Side-chain swaps in a minibinder against a bacterial acylphosphatase

The target is a bacterial acylphosphatase: MVSMGAEDARAAWRITGKVQGVGFRYFVARHAQILGVRGWARNLADGSVEVQARGTSAALAALERVLGEGPPHSRVERVAALPPSGSLERASSFTIESEFGWT

The starting minibinder is: PSLDFLLFRGELTEREVEEIIEKRIEMIKRKIKNAKSKKDEVKVRLAINDLKDFIVVAEEIFSQ

A model of the two together, with the target as the first chain:
Amino acid sequence: MVSMGAEDARAAWRITGKVQGVGFRYFVARHAQILGVRGWARNLADGSVEVQARGTSAALAALERVLGEGPPHSRVERVAALPPSGSLERASSFTIESEFGWT
Amino acid sequence: PSLDFLLFRGELTEREVEEIIEKRIEMIKRKIKNAKSKKDEVKVRLAINDLKDFIVVAEEIFSQ
């Protein structure tokens, strides 16, 4: 569910399938930059990708469609909503997080 | 500057791009080695997938 108003909406998703090791995070980052979306994409320990995003409601809807497509050689099986992270308040760009899934 | 070269690839020579790619690959290989030394199979798999993700991007840069 996209929260807040149109200019400061926030959303997050967990993408499952063949989505790690296929350039998925870079594919997402390229589209996010075009759309003016801030946030990050991160590989999770269970093989899925987490995307955290902040932008207009329209940009987030467009990004969600991008997540469902994925790059060549990927296979997106599910795009499931997650609670947006409070850390999105500080996001000034869209980054790829290469850290392990430990906190 | 992990993604900076993607934004400026038209402004960099092939050698400069190759050096950025080589340095990034070496950094990821160190992550793999470190995870292996700690016998953390999950972190090894994640780091290998980081490398595979990056190789896809590097190949895209050179293939147009």

Every structure here, and every gain, loss or tie in binding, is computed rather than measured.

The first round makes the swaps Asp40Arg/Arg45Gly in the binder's third helix. Asp40 has no lasting contact with the target, and Arg45 only grazes target Ala45. The variant is predicted to bind far better and becomes the baseline. Neither new residue engages the target, but the binder settles differently: its Ser2 hydrogen-bonds to the backbone of target Ile96, and its Asp4 forms a salt bridge with target Arg25. The benefit is probably indirect and cannot be assigned to either swap.

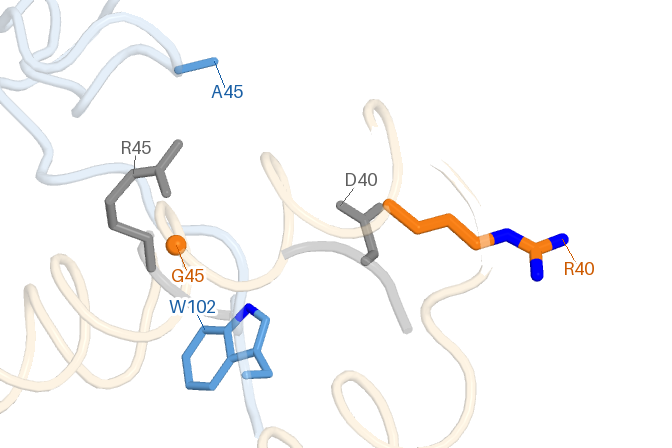
Asp40Arg/Arg45Gly with target Ala45 and Trp102, showing old side chains in gray, new ones in orange and target residues in blue. Here and below, any dashes link polar atoms that lie close in one sampled model; only those that persist from model to model count as bonds in the text.

Next comes Phe54Met, in the same helix, where the binder's ring brushes target Tyr26. Predicted binding worsens greatly, and the baseline stands. Methionine makes the same glancing contact, but the new links from binder Ser2 and Asp4 disappear. The rigid ring may help hold the binder's helices in place.

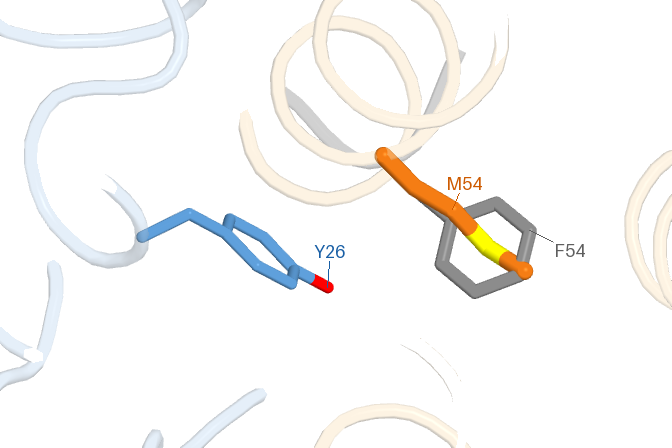
Phe54Met beside target Tyr26.

Leu51Arg replaces a third-helix leucine that rests against target Phe100. Modelled binding is sharply diminished, and the swap is dropped. No reliable placement of the binder emerges, plausibly because a long, charged side chain suits this nonpolar spot poorly.

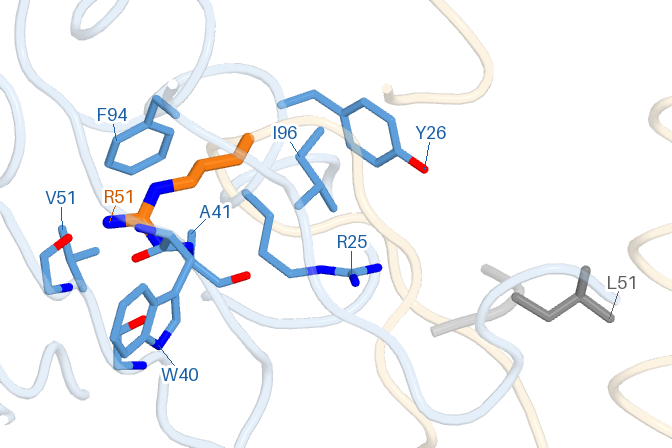
Leu51Arg overlaid on the baseline pose, with target residues including Arg25, Tyr26 and Ile96.

The binder is then altered by Leu6His/Val57Ala. Leu6, in the first helix, lies against target Trp102, and Val57, in the third, against target Tyr26. The predicted grip loosens, so neither swap is kept. Ala57 still reaches Tyr26, but His6 leaves the target, and the Ser2 and Asp4 links again go. Both swaps reduce hydrophobic character, and either could be responsible.

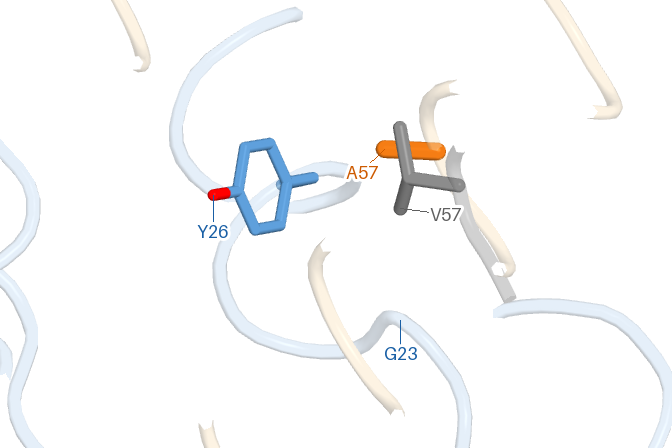
Val57Ala with target Gly23 and Tyr26.

In Leu3Val/Ala47Glu, binder Leu3 starts with a backbone hydrogen bond to target Gly101 and contacts with Trp102 and Thr103, while binder Ala47 touches target Phe100. The variant is expected to bind about as tightly as the baseline, which is retained. Val3 lets go of the target's tail, and Glu47 stays against Phe100. Binder Lys43 loses its salt bridge to target Glu99, but binder Asp50 also escapes that residue's like charge, so the effects may offset each other.

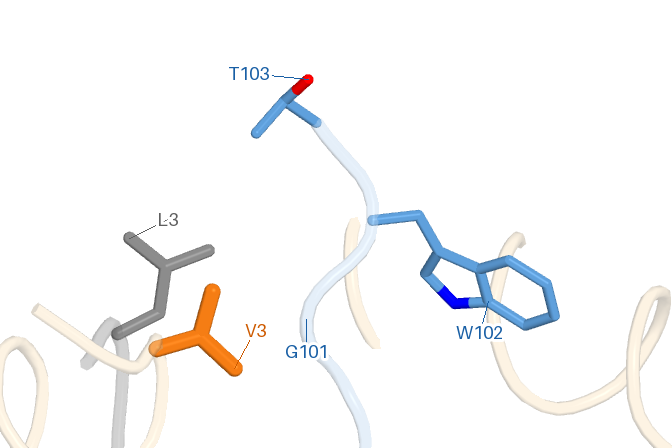
Leu3Val with target Gly101, Trp102 and Thr103.

The following round combines Ser2Thr/Phe8Thr/Met27Tyr/Ala47Tyr. Besides the Ser2 and Ala47 contacts already described, binder Phe8 spreads across target Tyr26, Ala29, Arg30, Gln33 and Ile96, and binder Met27 meets target Phe100 and Thr103. Predicted affinity falls steeply, and the set is discarded. Both tyrosines reach Phe100, but Thr2 only skims the target and Thr8 detaches. Uncovering the patch beneath Phe8 is a likely cost, though no swap is isolated.

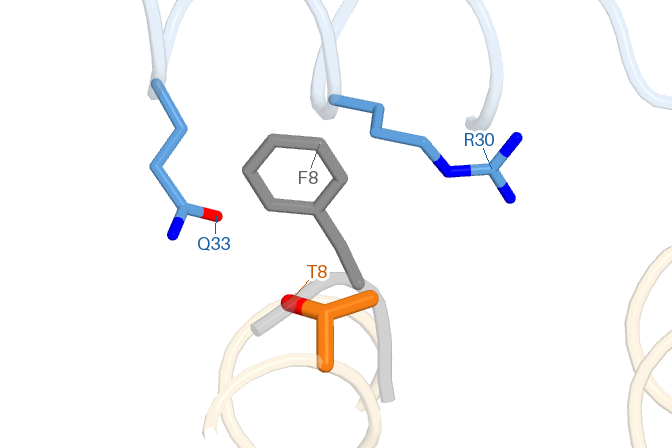
Phe8Thr with target Arg30 and Gln33, the old binder overlaid on the new pose.

Pro1Leu/Arg24Trp/Val42His/Lys43Glu changes both ends of the interface. Binder Pro1 touches target Trp102, Arg24 lies along target Phe100 and Thr103, Val42 meets target Ala45, and Lys43 pairs with target Glu99. The variant is modelled as far less able to bind and is set aside. Leu1 comes away, Trp24 moves to Trp102, and His42 and Glu43 keep only faint contacts. Reversing the charge near Glu99 may contribute.

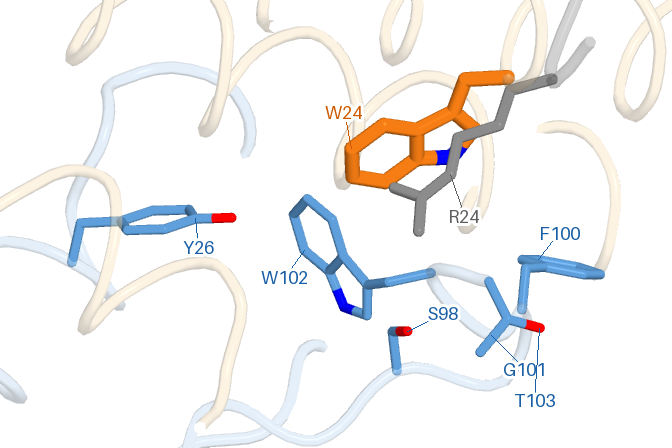
Arg24Trp with target residues including Phe100, Trp102 and Thr103.

Lys23Glu reverses a charge in the binder's second helix, where the lysine just reaches target Thr103. Computed binding worsens, leaving the baseline unchanged. Glu23 makes no lasting contact, and the Ser2 hydrogen bond and Asp4 salt bridge are lost. So marginal a local change does not explain the result.

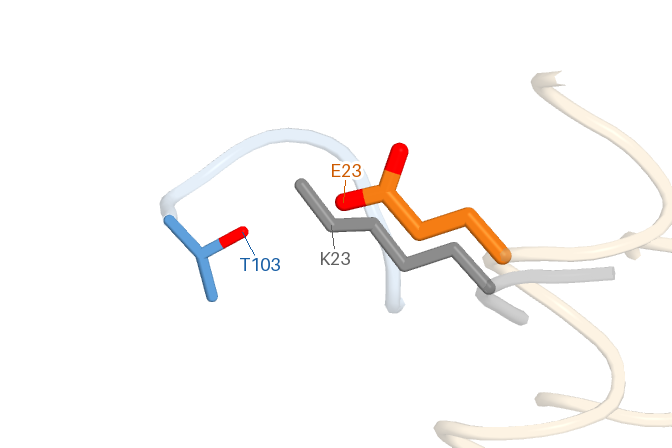
Lys23Glu near target Thr103.

Here Asp53Gln is examined. This third-helix aspartate hydrogen-bonds to the backbone of target Gly21, Val22 and Gly23 and to Asn43, and forms a salt bridge with target Arg25. Predicted binding is greatly diminished, and aspartate stays. The variant finds no dependable binding position. Backbone NH groups beside an arginine make a natural site for an anion, which longer, neutral glutamine probably cannot satisfy.

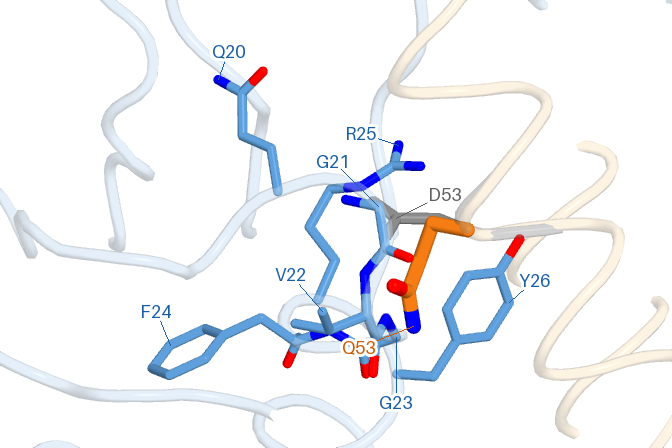
Asp53Gln overlaid on the baseline pose, with target Gln20 through Tyr26.

Asp4Thr/Asp53Met changes that residue together with binder Asp4, which pairs with target Arg25 and hydrogen-bonds to target Tyr26 and Ser98. The modelled grip is much looser, and both swaps are dropped. Again the complex is poorly defined. Methionine also lacks the charge this loop seems to need, so the separate effect of Thr4 remains unknown.

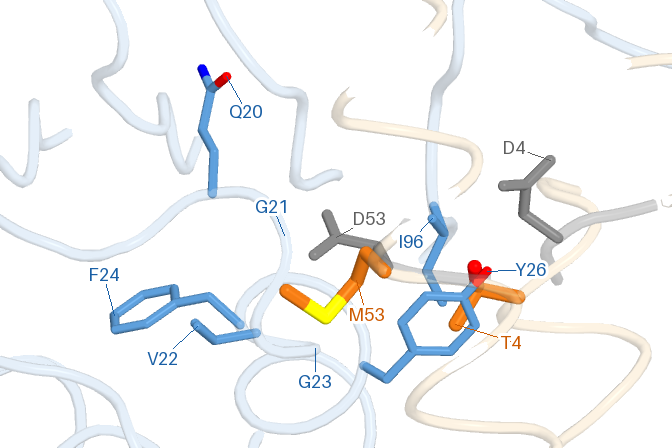
Asp4Thr/Asp53Met overlaid on the baseline pose, with target residues including Gly21, Gly23, Tyr26 and Ile96.

Asp50Glu lengthens a third-helix acid that pairs with target Arg25, hydrogen-bonds to Asn43 and the Glu99 backbone, and sits near the negative side chain of Glu99. The variant is predicted to bind more tightly and becomes the baseline. Glu50 gives up Arg25 and Asn43, keeps the backbone bond, and adds a hydrogen bond to target Ser98 while lying along Ser98 to Phe100. The extra methylene apparently improves the fit and eases the repulsion, outweighing a lost salt bridge.

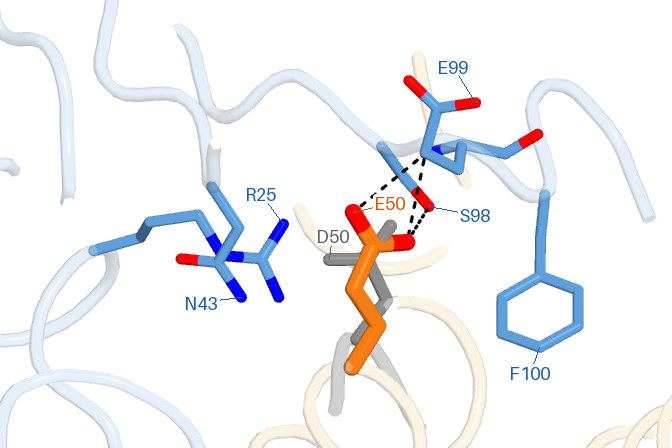
Asp50Glu with target Arg25, Asn43, Ser98, Glu99 and Phe100.

In Arg24Ile/Phe54Met, binder Arg24 begins against target Phe100, and binder Phe54 at the edge of target Tyr26. Predicted affinity decreases sharply, so the pair is rejected. The binder repositions, with Ile24 off the target and Met54 against target Trp102. Phe54Met was costly alone and may be so here, which leaves the role of Ile24 unclear.

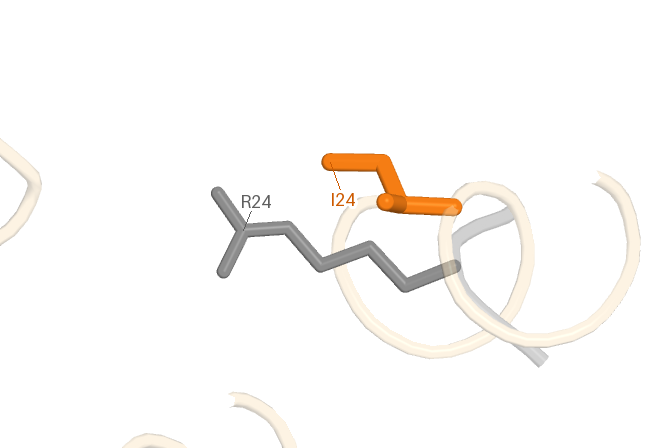
Arg24Ile with the old binder overlaid on the new pose and no target residue near enough to draw.

Asp4Glu/Phe5Glu/Phe8Leu/Arg40Asp mostly alters the binder's first helix. Asp4 engages target Arg25, Tyr26 and Ser98, Phe5 covers target Phe94 to Ile96, Phe8 occupies its broad patch, and Arg40 has no lasting contact. The variant is expected to be better able to bind, and all these swaps enter the baseline. Glu4 loses the salt bridge but keeps the Ser98 bond and lies against Tyr26 and Ile96. Glu5 touches Thr95, Leu8 retains Ala29 and Arg30, and Asp40 stays clear. Leucine may preserve hydrophobic cover that threonine could not, but these reduced contacts do not readily explain the gain.

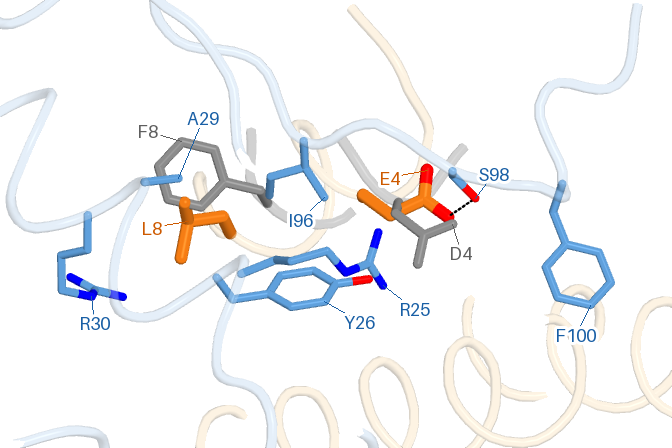
Phe8Leu and Asp4Glu with target residues including Tyr26, Ala29, Arg30, Ile96 and Ser98.

Leu46Ile concerns a third-helix leucine seated on target Asn43, Leu44 and Ala45. Predicted binding worsens greatly, and leucine is kept. The variant cannot be placed with any assurance. Since these amino acids are isomers, shape is the likely cause: isoleucine branches closer to the backbone and also favors helices less.

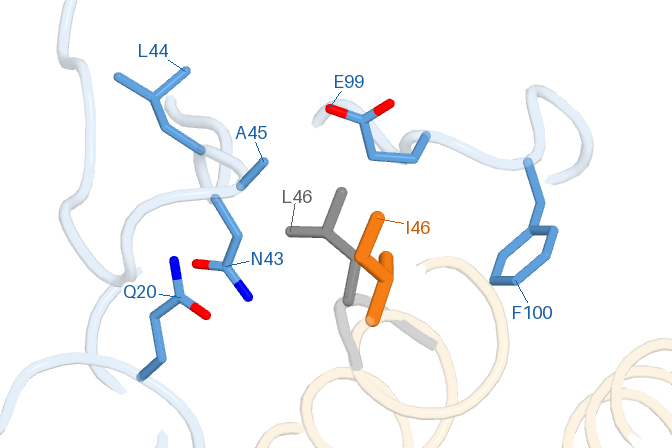
Leu46Ile with target residues including Asn43, Leu44 and Ala45.

Glu5Met/Leu46Phe changes that same leucine along with binder Glu5, which touches target Thr95. Computed binding is much diminished, and the baseline holds. No trustworthy arrangement results. An ill-fitting ring would agree with a shape requirement at position 46, although Met5 may share responsibility.

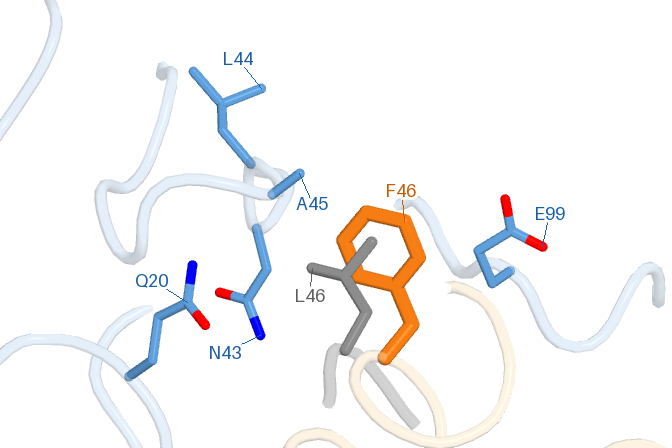
Leu46Phe with target residues including Gln20, Asn43, Leu44 and Ala45.

Glu4Lys/Ala47Val replaces the binder glutamate bonded to target Ser98 and the alanine against target Phe100. The predicted grip loosens severely, and neither swap is adopted. The binder again lacks a well-defined position. Lysine may be repelled by nearby target Arg25, or branched valine may fit poorly at position 47.

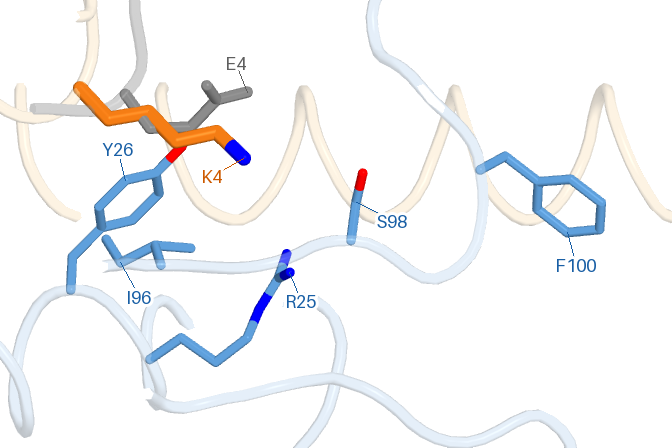
Glu4Lys with target Arg25, Tyr26, Ile96, Ser98 and Phe100.

The best design carries Asp4Glu/Phe5Glu/Phe8Leu/Arg45Gly/Asp50Glu, with position 40 back to aspartate, and is predicted to bind far better than the start: PSLEELLLRGELTEREVEEIIEKRIEMIKRKIKNAKSKKDEVKVGLAINELKDFIVVAEEIFSQ

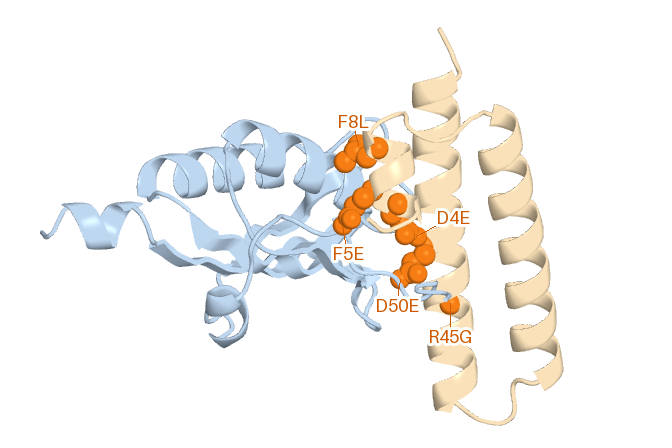
The final complex, with the target pale blue, the binder pale orange and side chains that differ from the start as orange spheres.

The predictions favor an interface centered on the binder's third helix. Position 53 calls for aspartate, facing target Gly21 to Gly23 and Arg25. Position 46 prefers leucine against target Asn43 to Ala45, and position 50 prefers glutamate reaching target Ser98 to Phe100. Around these, the favored design keeps Leu51 and Phe54, with Arg24, Met27, Ile28 and Ala47 gathered about target Phe100. Evidence from combined swaps more tentatively supports an acid at position 4 near target Ser98, a sizeable hydrophobic residue at 8 over target Ala29 and Arg30, and glycine at 45.

The predictions discourage neutral replacements for Asp53, isoleucine and perhaps phenylalanine at 46, arginine at 51, methionine at 54, glutamate at 23 and possibly lysine at 4. Salt bridges to target Arg25 from binder positions 4 and 50 appear expendable, whereas the one from Asp53 persists in every improved design.